Point mutations in a minibinder designed against BamE

The starting design is a 74-residue, three-helix minibinder that lays its second and third helices against strands and loops of its target, the outer membrane protein assembly factor BamE from Pseudomonadota.

Target sequence: MKVLEIFPLAGVGFVKLGMSRAEVHAVMGAPSTSFLKVPTSPYPTDAWHHNGFQVFYGGIEPSVEFIELYRDCGFEVLCLGQHVFSTPASKLVEQFLTVTPFDPFDKELGNSYVFPALELAVWRPDMEEPQGKYFSTVGIGCVGYFSDGTAS

Starting design: MDYEGLSQEEINELFEELAELYLDFKEAEADEDVSDEEVEEYRREFRRFAGEIERIFGLGSLRKLMREVEDYLR

In silico complex, binder last:
């Protein structure tokens, strides 16, 4: 299986945080689908690999602000030396903690872990085995992406 | 579910349903007359639906939605 590596604060594969939407299309080809995920989205989300690789845009001109991968995206996903979707969630969090702490005040702590220094997060909808043994989603954002969502 | 076959209108309807479930959960959480066990039922319903549509509204969209609902409730 091909490996796809996540580089926090930088990018995933050929897609870099801060790239223009036109540049993303040049390196990835036309997305399989594009749609507005939420009413306040300034730009459509682009998706590839049955929505398993998704790119979010922001800014005055559409530039990559967040990249999200889903399990079963057709790649072995690697981040900080760990296989994100095939490492048990508790082990993955322990390994990421050797690099940087997670936000202990995240409102979905347990289902979600946000690592603010890296603008990196993992998520699972269910914590009960077998579905909840592993994370199902991982994402990275530009500086400030997650801290804006936690401001009181 | 066929995530690539959904129209924009269908995606908007799923967003509205997800937002309503999160709102119901947060309102229950803030209501002193609602038991902790009832609050957990609301939380589970929200998470169940989020899991069903995860590939549409995964982590990034979910966090934006939660912020919008929380801002609405102030």
């Amino acid at each position: 299986m091909k490996v796809l590596e996540i580089f926090p604060l930088a990018g995933v594969g050929f897609v870099k945080l801060g790239m223009s939407r036109a540049e993303v299309h040049a390196v990835m080809g036309a997305p399989s689908t594009s749609f507005l995920k939420v009413p306040t989205s300034p730009y459509p989300t682009d998706a590839w690999h049955h929505n398993g690789f998704q790119v979010f845009y922001g800014g005055i001109e559409p530039s990559v602000e967040f990249i999200e991968l889903y399990r079963d995206c057709g790649f072995e996903v690697l981040c900080l030396g760990q296989h994100v979707f095939s490492t048990p969630a508790s082990k993955l969090v322990e390994q990421f903690l050797t690099v940087t702490p997670f936000d202990p005040f995240d409102k979905e702590l347990g289902n979600s872990y946000v690592f603010p220094a890296l603008e990196l997060a993992v998520w699972r909808p269910d914590m009960e085995e077998p579905q909840g043994k592993y994370f199902s989603t991982v994402g990275i954002g530009c500086v400030g992406y997650f801290s804006d969502g936690t401001a009181s | 579910m066929d995530y690539e076959g959904l129209s924009q209108e269908e995606i908007n309807e799923l967003f509205e349903e997800l937002a309503e479930l999160y709102l119901d959960f947060k309102e229950a959480e803030a209501d002193e007359d609602v038991s902790d066990e009832e609050v957990e039922e609301y939380r589970r319903e929200f998470r169940r639906f989020a899991g069903e549509i995860e590939r549409i509204f995964g982590l990034g969209s979910l966090r934006k939605l939660m912020r919008e609902v929380e801002d609405y409730l102030r």

At the centre of the interface, binder E54 and R55 lie against target Y70, while binder L59 and L62 meet target W123. Binder R47, R63 and E70 form salt bridges with target E108, D106 and K107, respectively. The binder's N-terminal loop and first helix reach target H50, N51 and the stretch from T33 to P39. All structures described here, and all gains, losses and neutral effects, are computational estimates rather than measurements.

Design 1. K64→Y, in the third helix, greatly reduces predicted binding relative to the starting design. The lysine rests on target Y145, whereas the tyrosine lies against target V38 and F56. The binder shifts, and its F15 and F57 lose contact with target V38 and K37, respectively. The ring may fit only at the expense of the surrounding interface.

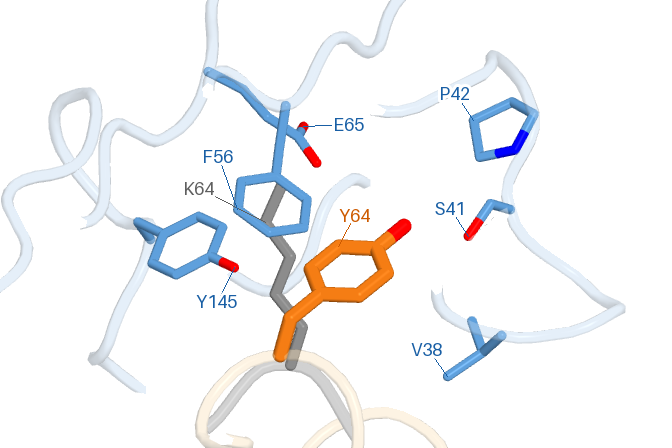
K64→Y near target V38, F56 and Y145, with the old binder laid onto the new pose, the old side chain in gray, the new one in orange and target residues in blue. Throughout, dashed lines are the polar contacts of just the one model drawn; some don't hold up in repeat predictions, and the text doesn't count them.

Design 2. Y3→W, in the N-terminal loop, leaves predicted binding essentially unchanged. Tyrosine sits against target N51, and the larger tryptophan only grazes it, which suggests that this contact contributes little. The starting design remains the current lead.

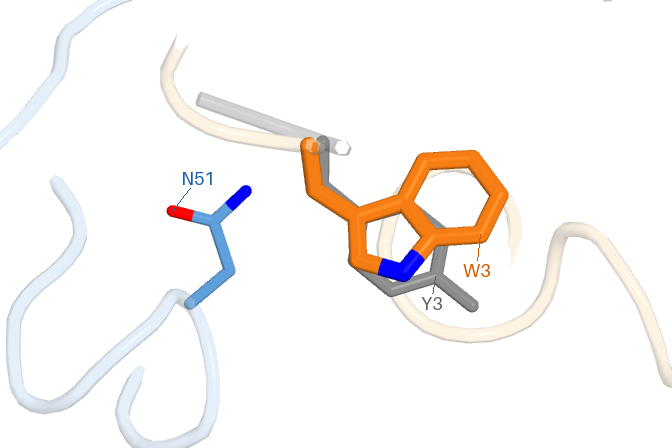
Y3→W beside target N51.

Design 3. R47→N, in the second helix, is expected to hurt binding. Arginine forms a salt bridge with target E108 and a hydrogen bond with target N111. The shorter, neutral asparagine only brushes these residues, and a new hydrogen bond from binder R63 to target S112 apparently does not compensate for the lost reach and charge.

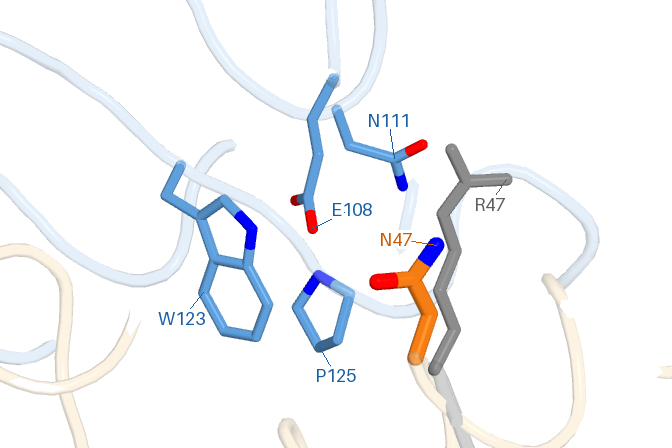
R47→N with target E108, N111, W123 and P125.

Design 4. With E54→R, in the second helix, predicted binding is sharply reduced. The glutamate nestles against target Y70, W123 and P125 and hydrogen-bonds to target S136. The mutant cannot be placed reliably on BamE, so its contacts are unknown, but a long, positive side chain probably suits this site poorly.

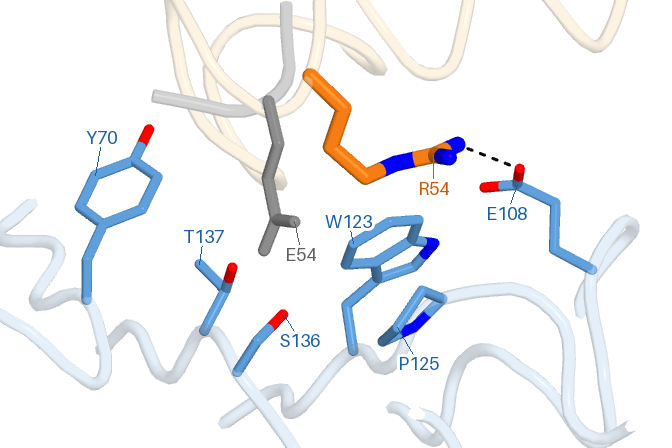
E54→R among target Y70, W123, P125 and S136.

Design 5. E4→K, in the N-terminal loop, is expected to hurt binding substantially. Glutamate touches target T33 and H50 and hydrogen-bonds to the H50 backbone, whereas lysine finds no lasting partner. The binder moves, gaining contacts through its Y3 but losing the links from its R47 to target E108 and from its E54 to target S136. Binder E4 may therefore help set the overall orientation.

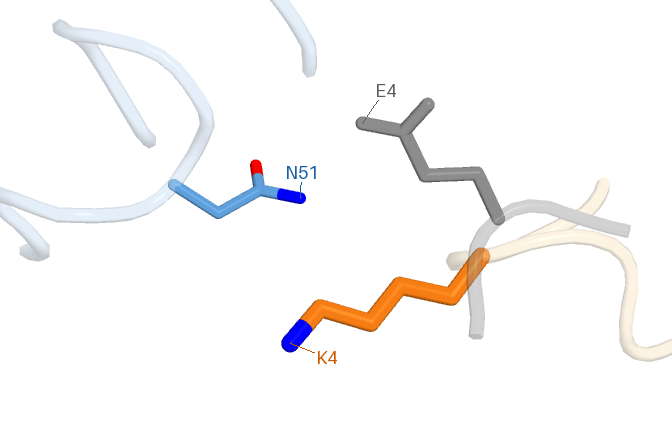
E4→K near target N51, with the old binder laid onto the new pose.

Design 6. R47→E greatly reduces predicted binding. A negative side chain replaces the arginine that pairs with target E108, and no dependable binding arrangement emerges. Repulsion from that target glutamate is a plausible cause, and would explain why reversing the charge costs more than removing it with asparagine.

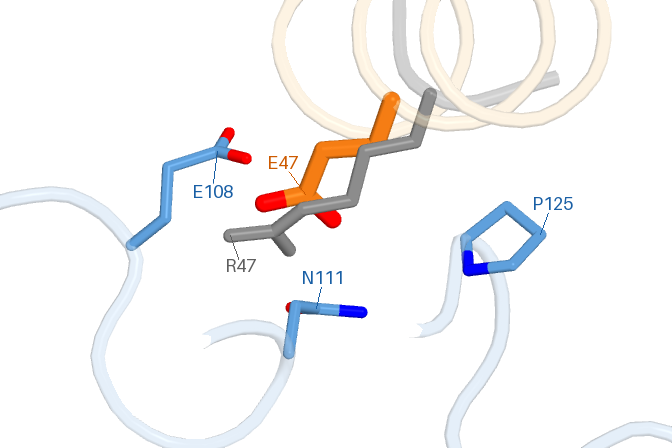
R47→E laid onto the earlier pose, with target E108, N111 and P125.

Design 7. For Q8→F, in the first helix, predicted binding is much reduced. Both side chains touch target L36, but only glutamine hydrogen-bonds to its backbone. A phenyl ring cannot replace the amide's polar interaction, which appears to matter more here than added hydrophobic surface.

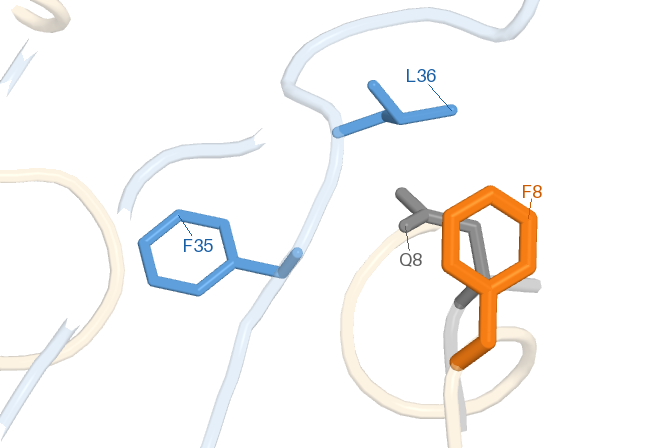
Q8→F beside target F35 and L36.

Design 8. L62→R, in the third helix, improves predicted binding. Arginine keeps the leucine's contact with target W123 and adds a salt bridge to target E108, which in turn loses its bridge to binder R47. Binder L59 also gains contact with target V122. Arginine probably suits the site because its long stem can lie along the aromatic ring while its charged tip reaches the acid. This design becomes the current lead, and the mutation is carried forward.

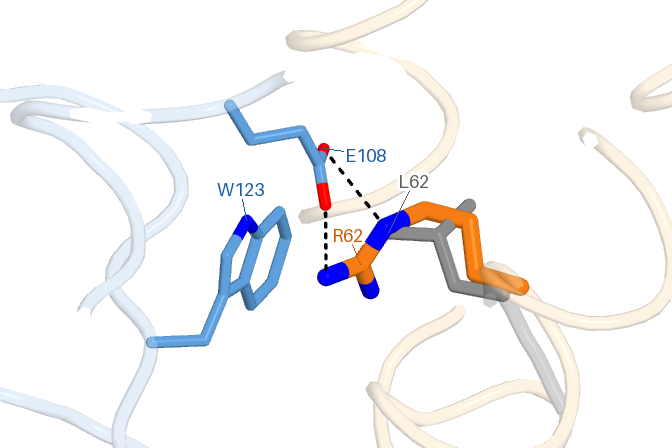
L62→R with target E108 and W123.

Design 9. Y22→R, in the first helix, reduces predicted binding relative to the new lead. Neither residue makes a persistent contact with BamE. Binder M66 loses its contact with target K107, but the contacts offer no direct explanation for the result.

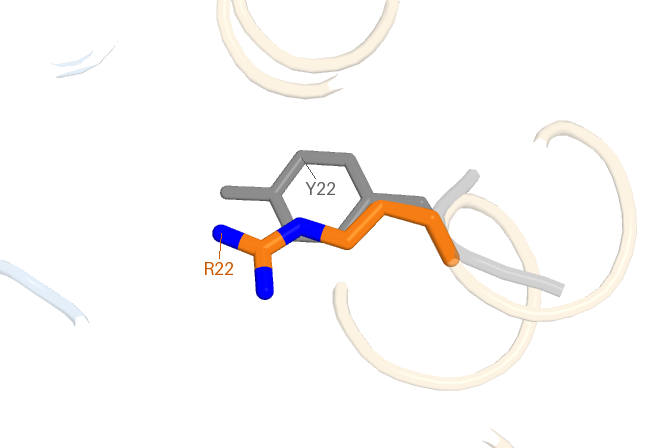
Y22→R, with no target residue close enough to be drawn.

Design 10. L59→A, at the start of the third helix, is expected to hurt binding. In the current lead, leucine fills a largely hydrophobic patch formed by target A121, V122, W123, T137, V138 and F146. Alanine retains the backbone hydrogen bond to target E68 but reaches only W123 within that patch, probably leaving it underfilled.

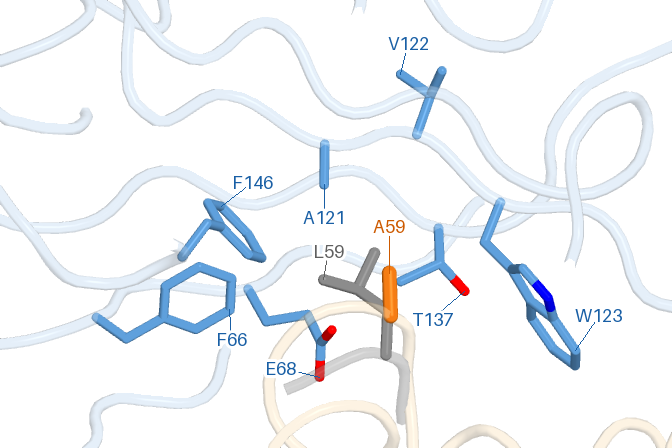
L59→A among target E68, A121, V122, W123, T137 and F146.

Design 11. With K64→M, predicted binding is reduced. In the current lead, this lysine forms a salt bridge with target E65, which the uncharged methionine exchanges for contact with target V38. Tyrosine also meets V38 in design 1, so hydrophobic contact there seems a poor substitute for a positive side chain.

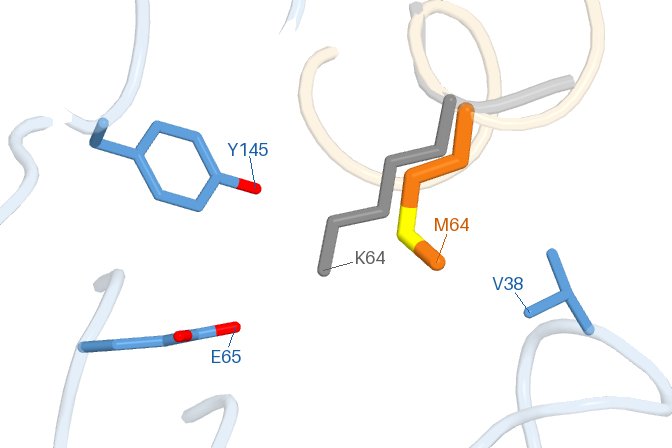
K64→M with target V38, E65 and Y145.

Design 12. G58→E, in the loop between the second and third helices, strongly reduces predicted binding. Glycine only skims target E68 and Y70, while glutamate lies against target F56 and F66 and hydrogen-bonds to target Y145. However, binder R55 loses its hydrogen bonds to the backbone of target R71 and D72, and binder E4 leaves target T33. Fitting an acidic side chain into this turn, close to target E68, may disturb more valuable interactions than it creates.

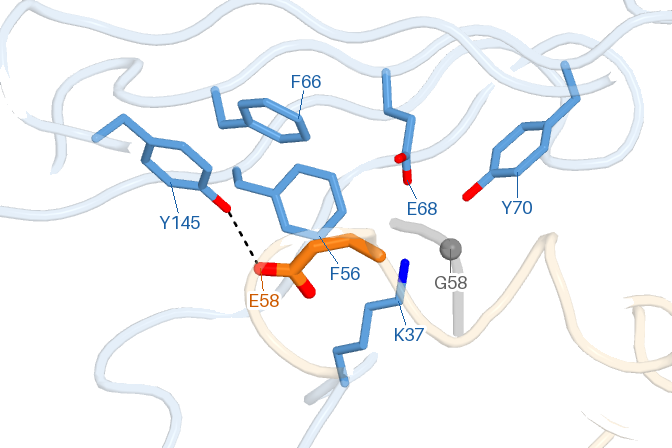
G58→E among target F56, F66, E68, Y70 and Y145.

Design 13. F15→T, in the first helix, is expected to help binding. Phenylalanine rests on target V38 and P39, whereas the small, polar threonine makes only glancing contact with target K37 and V38. Binder L59 loses target V122, but new hydrogen bonds join binder E54 to target T137 and the backbone of binder R55 to target N51. Removing the ring may let the second helix settle more favorably. The current lead now carries L62→R/F15→T.

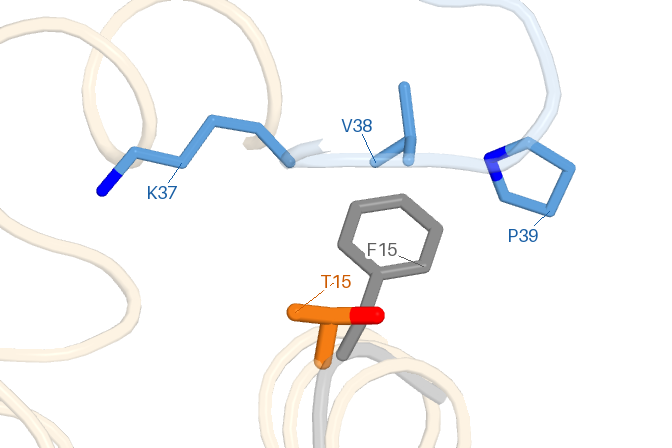
F15→T beside target K37, V38 and P39.

Design 14. Y22→R, now made on the L62→R/F15→T lead, greatly reduces predicted binding. Again, neither side chain has a steady partner on BamE. Binder Y3 loses target N51 and binder L59 regains target V122, which hardly accounts for so large an effect. Both results at position 22 could reflect a role for tyrosine in the binder's own fold.

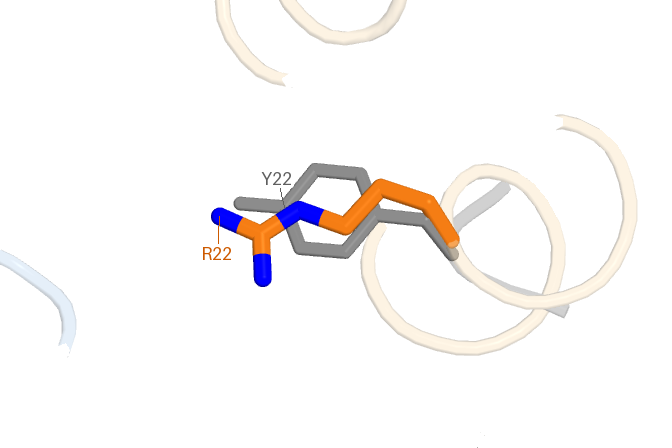
Y22→R, with no target residue near enough to appear.

Design 15. E54→D is expected to hurt binding severely. Aspartate keeps the contacts with target Y70, W123 and T137, but it loses the hydrogen bond to target S136 and puts its negative charge near target E68. Being one methylene shorter, it probably holds the carboxylate in a less favorable place. Together with E54→R, this suggests that the site needs both the length and the charge of glutamate.

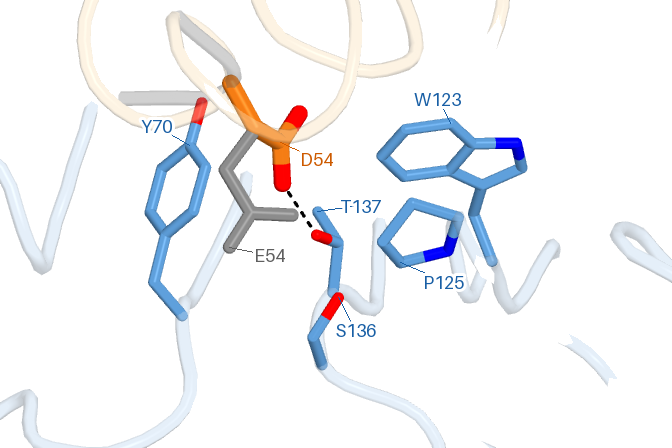
E54→D with target Y70, W123, S136 and T137.

Design 16. For F57→P, in the loop after the second helix, predicted binding is greatly reduced. Phenylalanine lies against target K37 and V38, while proline offers only a backbone hydrogen bond to that lysine. Binder R55 gains a backbone hydrogen bond to target K37 and a salt bridge with target D72, but loses hydrogen bonds to target N51 and R71. Binder E54 also loses its backbone bond to target Y70. Proline's constrained backbone may reshape the turn, compounding the loss of the aromatic ring.

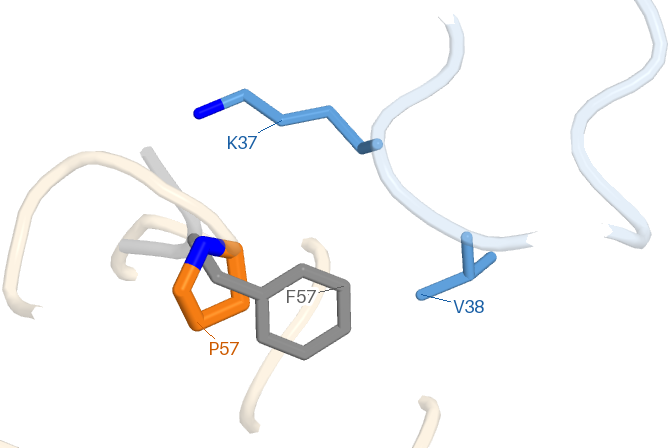
F57→P beside target K37 and V38.

Design 17. When Y3→W is made on the current lead, predicted binding is about unchanged. As in design 2, the contact with target N51 becomes marginal, and here binder I56 also gains contact with target F35. Either aromatic residue seems acceptable, and the mutation is not carried forward.

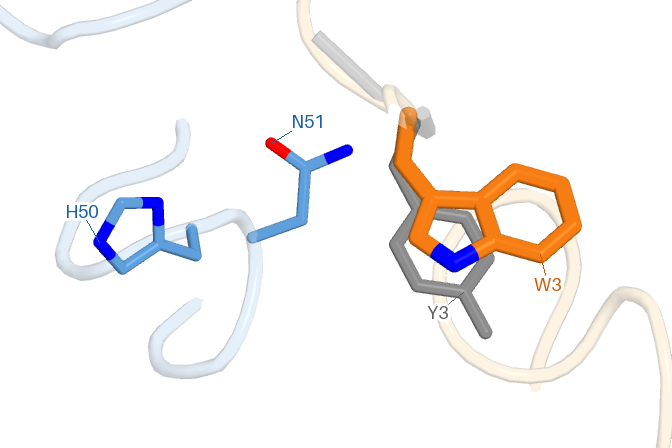
Y3→W with target H50 and N51.

The best design overall is design 13, carrying L62→R/F15→T. Its predicted binding is greatly improved over that of the starting design, and its interface is modelled with confidence.

Final design: MDYEGLSQEEINELTEELAELYLDFKEAEADEDVSDEEVEEYRREFRRFAGEIERIFGLGSRRKLMREVEDYLR

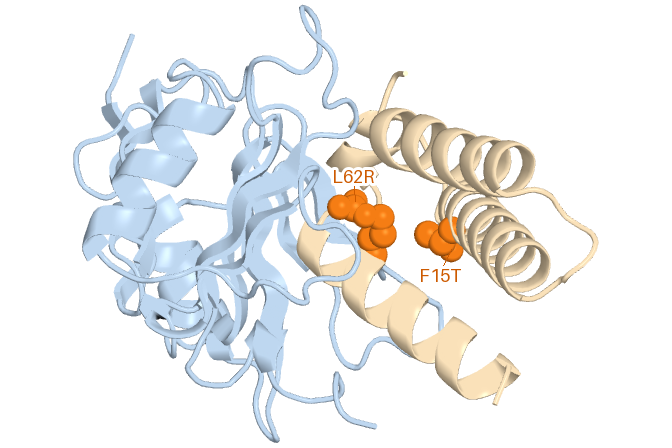
The final complex, with BamE in pale blue, the binder in pale orange and the side chains introduced by L62→R/F15→T as orange spheres.

Against BamE, the predictions favor an interface centred on binder positions 54 to 64. They prefer a glutamate at 54 that reaches target S136 and T137, an aromatic residue at 57 and glycine at 58 in the turn, and a hydrophobic side chain as large as leucine at 59. Binder R55 supplies a network of hydrogen bonds, although no mutation tests it directly. Long, positive side chains are favored near the target's acids: arginine at 62 between target W123 and E108, lysine at 64 by target E65, and arginine at 47, tested only before R62 takes over its salt bridge. Toward the binder's N terminus, the predictions favor hydrogen-bonding E4 and Q8, prefer the small threonine to phenylalanine at 15, and accept tyrosine or tryptophan at 3. They disfavor charge reversal at 4, 47 or 54, shorter side chains at 47, 54 or 59, hydrophobic replacements at 8 or 64, proline at 57, glutamate at 58, and arginine at 22, even though that position lies outside the interface.